The target is an NTF2-related export protein 2-like protein from Xenarthra.

Target sequence: MDGNRDQISLLYIEEATLMWNGKPILGQKALNEFFTSLPASSFHVSAVDCQPVRHPEMNDQVQIRVLVVVCGTVKFEGKPQRNFHQTFILKQLPSSENTKWKIAHGCFRFQDWGQ

Starting nanobody, the first template (numbered sequentially, not by an antibody scheme): EVQLVESGGGLVQPGGSLRLSCTASGMLWFIIEIGWYRQAPGNQRELAATIQILNILNYADSVKGRFTISRDKNTVYLQMNSLKPEDTAVYYCHLVVIGPLLTSADYWGQGTQVTVSS

Co-folded model of the target and the binder:
Amino acid sequence: MDGNRDQISLLYIEEATLMWNGKPILGQKALNEFFTSLPASSFHVSAVDCQPVRHPEMNDQVQIRVLVVVCGTVKFEGKPQRNFHQTFILKQLPSSENTKWKIAHGCFRFQDWGQ
Amino acid sequence: EVQLVESGGGLVQPGGSLRLSCTASGMLWFIIEIGWYRQAPGNQRELAATIQILNILNYADSVKGRFTISRDKNTVYLQMNSLKPEDTAVYYCHLVVIGPLLTSADYWGQGTQVTVSS
């Protein structure tokens, strides 16, 4: 977990939001603290889909956004394996050399209620 | 673990062609970017060509029109045509992924030498 704190900050925009099983976590600082608090985990991804979405701005800025949908299983240390479903929105940011992508919004939910 | 396997480098005369390949394997969630950066002796590592999500292509100005990047699943190819001595460098495969719990990680290949000389 120690190596993830700086990368998490770089991955999310400052005003990013996450809905974690119905609980809102707002802002990059809260997200860093939340993810640092989780136990060790092991994930297996069953499927990933993505598609572009547009978000025109009143300020003449058109920013490309990408909806990503992920599903699979997760095992948190000390807990049984569970199915999960996750969505997130990537926002395209300008950079000096390369296009950069950061997470703007996310939603994560365990999906065990069909077994 | 994530692994990158590169191939295709070598020695070629000016005006020649080479084709690099890089295959990513292991636990890959969602690939944001895959492609090549290059580093000539005494220089900083610089972008050569990358593919990002939505098939967004990025090329260094110095290689536009001569290099073509393409991707087939987890394998990326760089077709390098009309090679010049200034293209001589070590070419590193670069992979950026979003992993578990929306963390980001980047990986670098071992590098493959491309030498363009008469």

Every structure and outcome here is a computer prediction, with nothing measured in a laboratory.

Problem: Would the nanobody variant with the swaps Trp29Leu, Val97Ala, Leu102Gly and Thr103Leu bind the target more weakly than the template, or more strongly?

Solution: More strongly, the prediction says, so it becomes the template. In CDR3, Gly102 gives up leucine's packing on target Tyr12, Gln86, Phe88 and Ile103 but makes a backbone hydrogen bond to target Tyr12. The binder's Leu103 reaches target Phe35. In CDR1, the smaller Leu29 keeps target Val70 and adds Phe88, while leaving Phe43, Val45 and Phe84. Position 97 has no steady contact either way. No single swap can claim the gain.

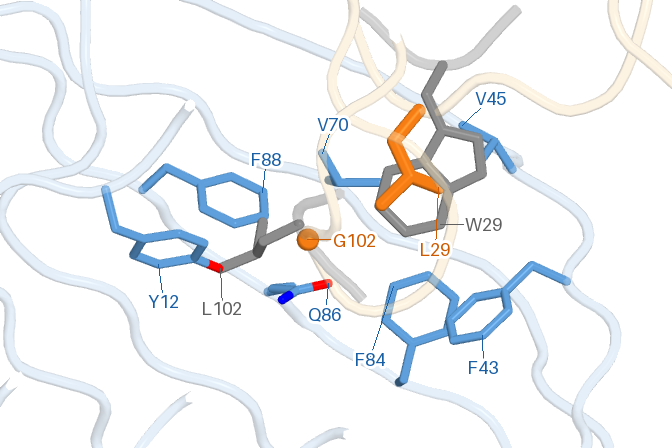
Leu102Gly and Trp29Leu near target Tyr12, Val70 and Phe88, with old side chains gray, new ones orange and target residues blue. These views use one predicted model apiece and draw its polar contacts as dashes; the text goes by what most predictions agree on, which may be fewer bonds.

Problem: Does the Ser104Glu variant retain less affinity than the template?

Solution: No, it is predicted to hold more, and it becomes the template. In CDR3, Ser104 hydrogen-bonded to the backbone of target Gln7. Glu104 instead pairs backbones with target Ser9, makes a further hydrogen bond to it and still packs on target Leu11. This lone swap probably helps by fastening the loop along the target's N-terminal stretch.

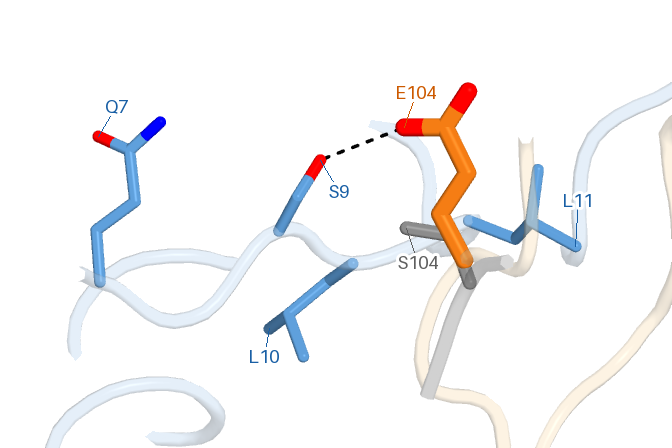
Ser104Glu beside target Gln7, Ser9, Leu10 and Leu11.

Problem: Does the Ile32Phe, Leu101Ile variant lose affinity?

Solution: Yes, the predicted loss is large. The pose shifts, and CDR3 residue 101 leaves target Trp20, Phe35, Phe43 and Phe108 for Met1 and Ile8, losing its backbone bond to target Tyr12. Isoleucine branches close to the backbone and may fit that aromatic pocket poorly. Phe32 in CDR1 adds target Leu90 to its Trp101 contact, but could also contribute to the shift.

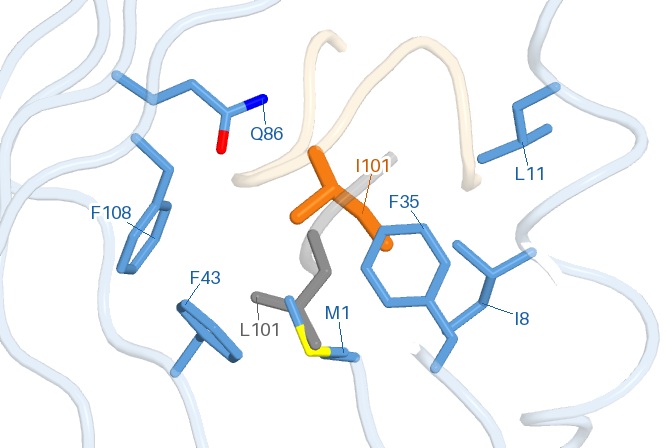
Leu101Ile with target Met1, Ile8, Phe35, Phe43 and Phe108.

Problem: Would the Phe30Leu, Ile53Leu, Ala97Val, Glu104Arg variant bind more weakly or more strongly?

Solution: Much more weakly, by prediction. Arg104 keeps target Leu11 but loses the hydrogen bonds to target Ser9, a plausible cost. Leu30 in CDR1 lets go of target Val48 and Cys50, Leu53 in CDR2 leaves target Val66, and Val97 finds no steady partner.

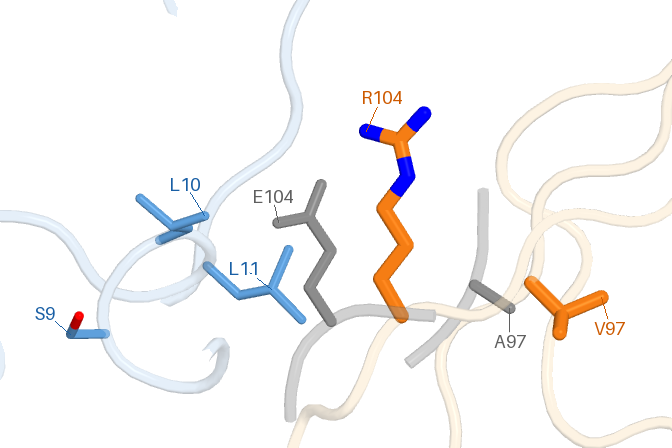
Glu104Arg and Ala97Val near target Ser9, Leu10 and Leu11.

Problem: Does the Leu101Phe, Gly102Tyr variant retain less affinity?

Solution: Yes, far less is predicted. Both rings find extensive packing: Phe101 adds target Leu38, Ser41 and Phe76, while Tyr102 lies against target Tyr12, Leu18, Phe35 and Phe88 and hydrogen-bonds to Gln86. However, the loop's backbone bonds to target Leu11 and Tyr12 disappear. Extra bulk apparently cannot replace that close backbone fit.

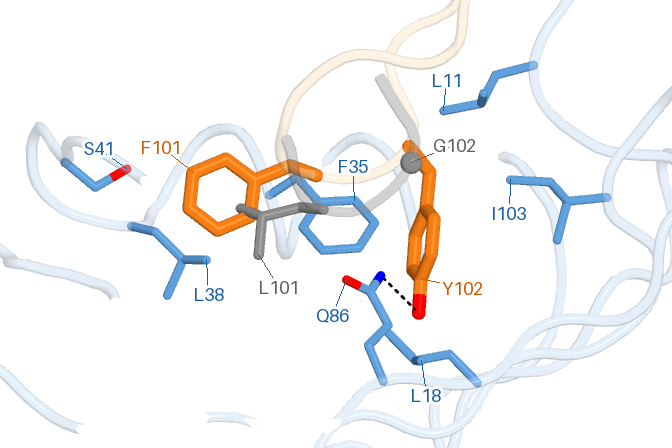
Leu101Phe and Gly102Tyr among target Leu11, Leu18, Phe35, Leu38 and Gln86.

Problem: Does the Leu29Val, Ile98Arg, Pro100Met, Gly102Asn variant lose affinity?

Solution: Yes, a large loss is predicted, and the binder cannot be placed reliably, so its new contacts are unknown. In the template, CDR3's Ile98 sits on target Leu11, Phe88 and Leu90, an oily patch likely to disfavor arginine's charge. The other swaps alter residues that meet target Val70 and Phe88 (Leu29), Phe43 (Pro100) and the Leu11 backbone (Gly102).

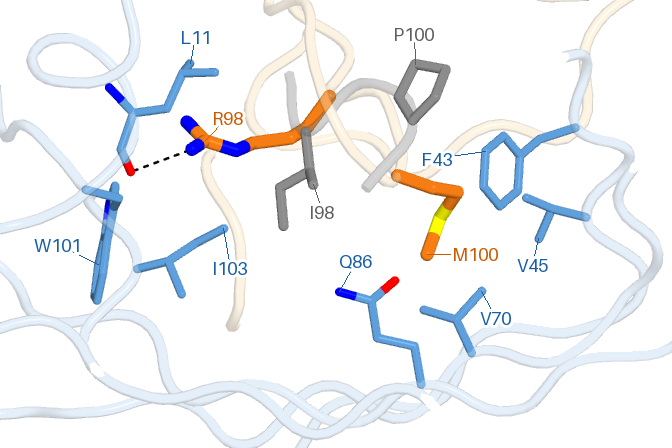
Pro100Met and Ile98Arg with target Leu11, Phe43, Trp101 and Ile103.

Problem: Would the Met27Gln, Ala97Phe, Pro100Ile, Leu103Tyr variant bind more weakly or more strongly?

Solution: More weakly, according to the prediction. Gln27 in CDR1 gains a hydrogen bond to the backbone of target Phe43, Ile100 keeps proline's contact with that residue, and Phe97 has no steady partner. Tyr103 loses target Leu10, and the neighboring Glu104 loses its packing and a hydrogen bond at target Ser9. The end of CDR3 may be sitting less snugly.

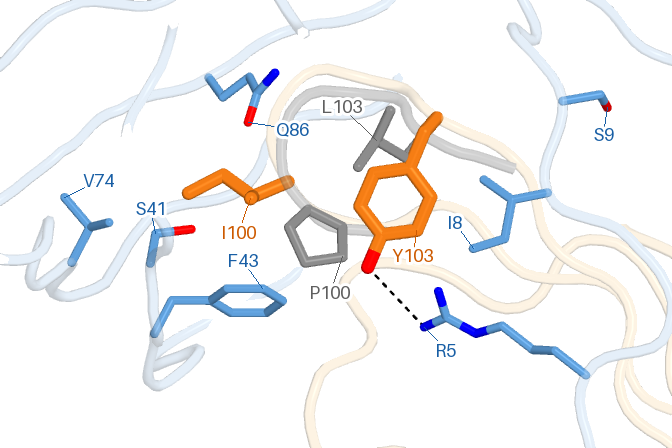
Leu103Tyr and Pro100Ile near target Ile8, Ser9 and Phe43.

Problem: Does the Ile53Arg, Leu54Val variant retain less affinity?

Solution: Yes, much less is expected. Both CDR2 residues packed on target Val66 and Trp101, and Leu54 also reached target Pro52. Now the pose moves, Arg53 only grazes target Trp101, and Val54 keeps that contact alone. A charged chain and a shortened one seem ill suited to this hydrophobic surface.

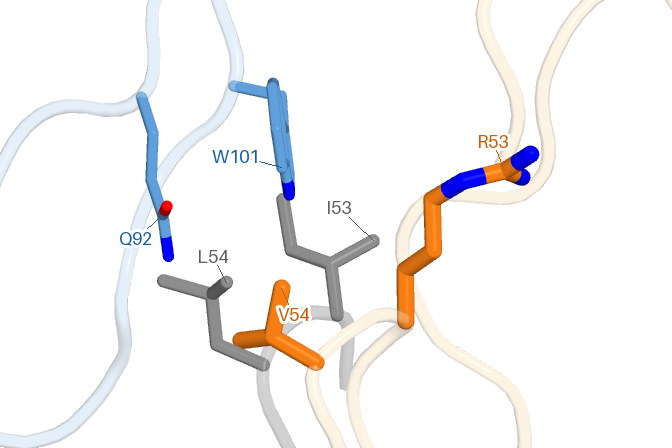
Leu54Val and Ile53Arg near target Gln92 and Trp101, with the old binder laid onto the new pose.

Problem: Does the Phe30Leu, Ile53Leu, Ile98Leu, Leu103His variant lose affinity?

Solution: Yes, it is predicted to lose some. Leu30 keeps only target Val68, Leu53 keeps only target Trp101, and Leu98 trades target Leu90 for Ile103. The more polar His103 touches target Ile8 but no longer Leu10, and the binder's Gln52 loses its hydrogen bond to target Trp101. These contacts do not single out one cause.

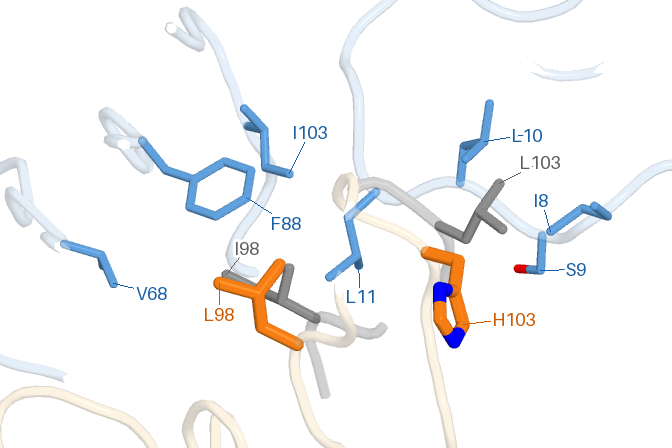
Leu103His and Ile98Leu with target Ile8, Leu10, Leu11, Phe88 and Ile103.

Problem: Would the Phe30Leu, Ile32Arg, Gly102Ala, Glu104Ile variant bind more weakly or more strongly?

Solution: Far more weakly, the prediction suggests, with no dependable arrangement of the complex to inspect. The swaps charge a residue that packed on target Trp101, add a methyl group where glycine met the target's Leu11 backbone, remove the carboxylate beside target Ser9 and shrink Phe30. Several of these could matter.

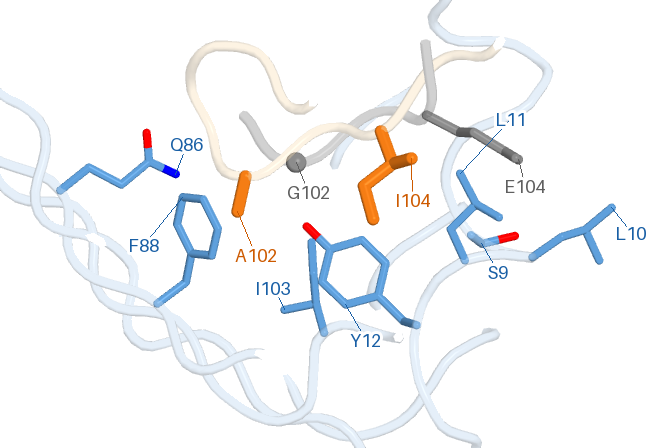
Gly102Ala and Glu104Ile with target Ser9, Leu10, Leu11 and Tyr12.

Problem: Does the Met27Lys, Ile98Arg variant retain less affinity?

Solution: Yes, the predicted drop is large. Lys27 loses methionine's contacts with target Met1, Ser42 and Phe43. Arg98 hydrogen-bonds to the backbone of target Trp101 but abandons Leu11, Phe88 and Leu90, and the binder's Leu29 and Ile32 lose their packing too. Both arginine variants at 98 fare badly, consistent with a hydrophobic site, though neither tests that swap alone.

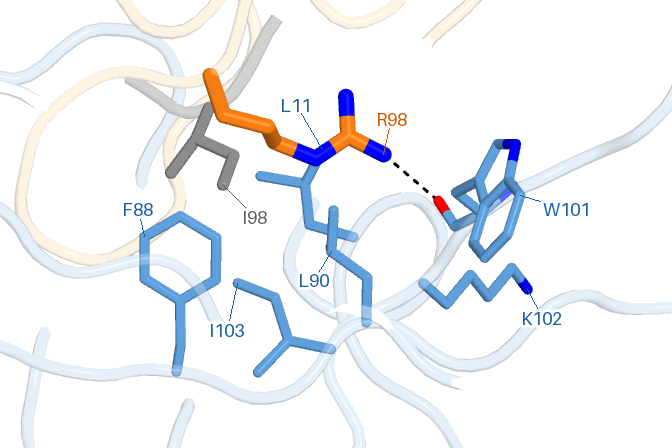
Ile98Arg among target Leu11, Phe88, Leu90 and Trp101.

Problem: Does the Leu28Phe, Leu29Phe, Phe30Leu, Gly102Pro variant lose affinity?

Solution: Yes, heavily, in the prediction. The pose shifts. Phe29 spreads over target Phe43, Val45, Val70, Phe84 and Phe88, while Phe28 has no steady contact and Leu30 keeps only target Val68. Pro102 packs on target Ile8, Tyr12 and Phe35, but the backbone bonds to target Leu11 and Tyr12 vanish. Proline is rigid and has no amide hydrogen, making it a likely contributor.

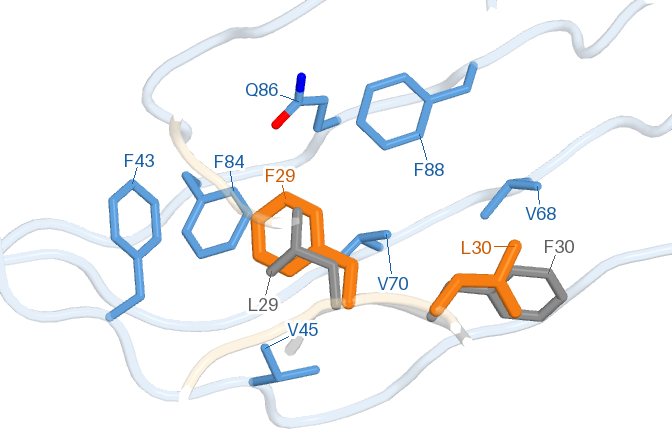
Leu29Phe and Phe30Leu near target Phe43, Val45, Val68, Val70 and Phe88.

Problem: Would the Phe30Leu, Ile32Leu, Ile53Leu, Ile98Leu variant bind more weakly or more strongly?

Solution: More strongly, by prediction, and it becomes the template. Leu32 adds target Leu11 to its Trp101 contact. Leu53 keeps target Val66 and gains a backbone hydrogen bond to target Trp101, and the binder's Glu33 forms a salt bridge with target Lys100. As before, Leu30 keeps only target Val68 and Leu98 trades target Leu90 for Ile103. The earlier variant sharing three of these swaps fared worse, so having Leu32, keeping Leu103, or both, appears decisive.

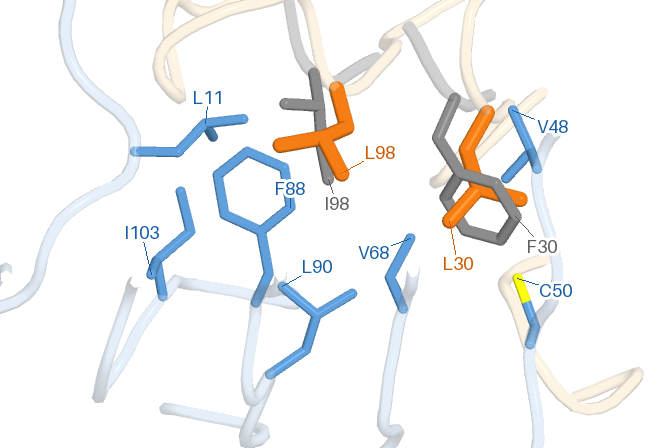
Ile98Leu and Phe30Leu with target Leu11, Val48, Val68, Phe88 and Ile103.

Problem: Does the Gly102Val variant retain less affinity?

Solution: Yes, far less is predicted. Valine packs on target Tyr12, Phe35, Phe88 and Ile103, but the backbone bond to target Leu11 is lost, as are Leu101's backbone bonds to target Tyr12 and Gln86. This lone swap shows that position 102 matters in itself. Glycine's small size and flexibility probably let the loop lie close enough to make those bonds.

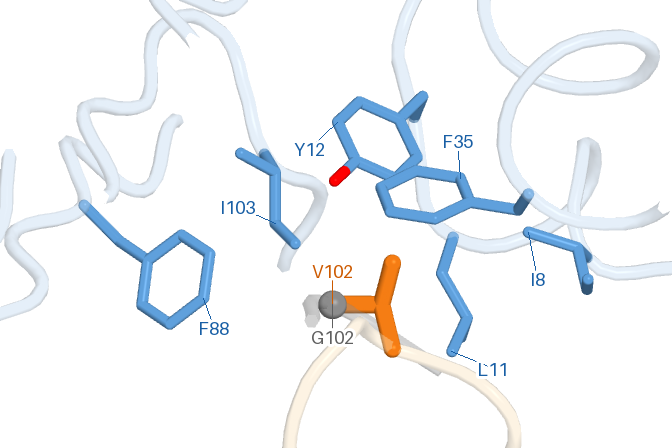
Gly102Val among target Leu11, Tyr12, Phe35, Phe88 and Ile103.

Problem: Does the Leu53Ile, Leu54Thr, Ile56Leu, Leu101Phe variant lose affinity?

Solution: Yes, a large loss is expected. In CDR2, Ile53 adds target Cys50 but loses the backbone bond to target Trp101. The small, polar Thr54 leaves target Pro52 and Val66, and Leu56 slips off target Trp101. Phe101 adds target Leu38 and Phe76 but loses the bond to Gln86. The Glu33 salt bridge also breaks. A looser CDR2 may explain much of the loss.

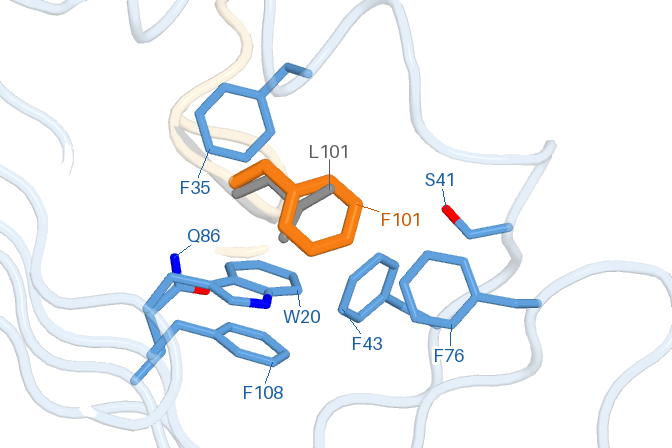
Leu101Phe among target Trp20, Phe35, Phe43, Phe76 and Phe108.

Problem: Would the Leu28Phe, Ala105Gly variant bind more weakly or more strongly?

Solution: More strongly, the prediction says, so it becomes the template. Neither Phe28 in CDR1 nor Gly105 in CDR3 touches the target steadily, and the old Ala105 only brushed target Arg5. The binder's Leu29 regains target Phe88, while Leu30 and Leu54 lose target Val68 and Pro52, respectively. The contacts do not explain the gain.

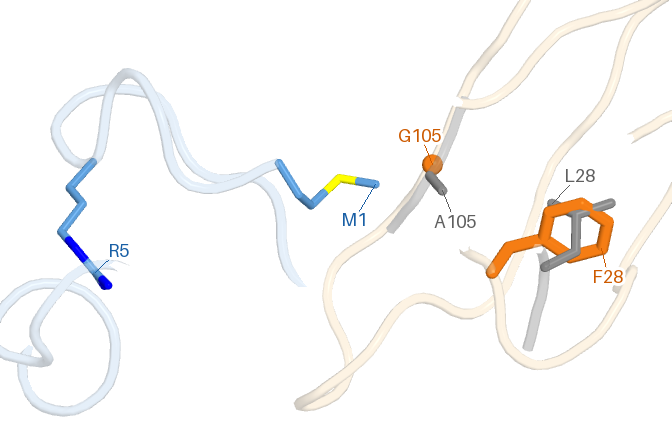
Ala105Gly and Leu28Phe with target Met1 and Arg5.

That variant is the best overall, predicted to bind far better than the start, with a confidently modelled interface. It carries Leu28Phe, Trp29Leu, Phe30Leu, Ile32Leu, Ile53Leu, Val97Ala, Ile98Leu, Leu102Gly, Thr103Leu, Ser104Glu and Ala105Gly.

Final sequence: EVQLVESGGGLVQPGGSLRLSCTASGMFLLILEIGWYRQAPGNQRELAATIQLLNILNYADSVKGRFTISRDKNTVYLQMNSLKPEDTAVYYCHLVALGPLGLEGDYWGQGTQVTVSS

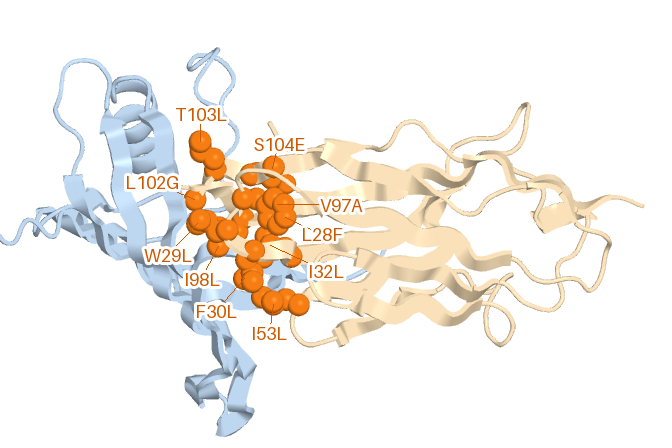
The final complex, with the target pale blue, the binder pale orange and side chains that differ from the start as orange spheres.

The predictions favor a binder whose CDR3 hydrogen-bonds along target Ser9, Leu11 and Tyr12. The clearest preferences, each tested alone, are glycine at binder position 102 and glutamate at 104. Around these, medium-sized hydrophobic side chains do well: Leu101 in the pocket of target Trp20, Phe35, Phe43 and Phe108; Leu98 on target Leu11, Phe88 and Ile103; Leu103 on target Ile8 and Leu10; and Pro100 on target Phe43.

In the other loops, the favored design sets Leu29 on target Val45, Val70 and Phe88, and gathers Leu32, Leu53 and Leu54 around target Trp101, with the polar Gln52 hydrogen-bonding to target Thr99.

The predictions disfavor a side chain at binder position 102 and, on weaker evidence from combined swaps, arginine at 32, 53, 98 or 104, shorter residues at 54, and isoleucine or phenylalanine at 101. Above all, they disfavor extra packing that comes at the cost of CDR3's backbone hydrogen bonds.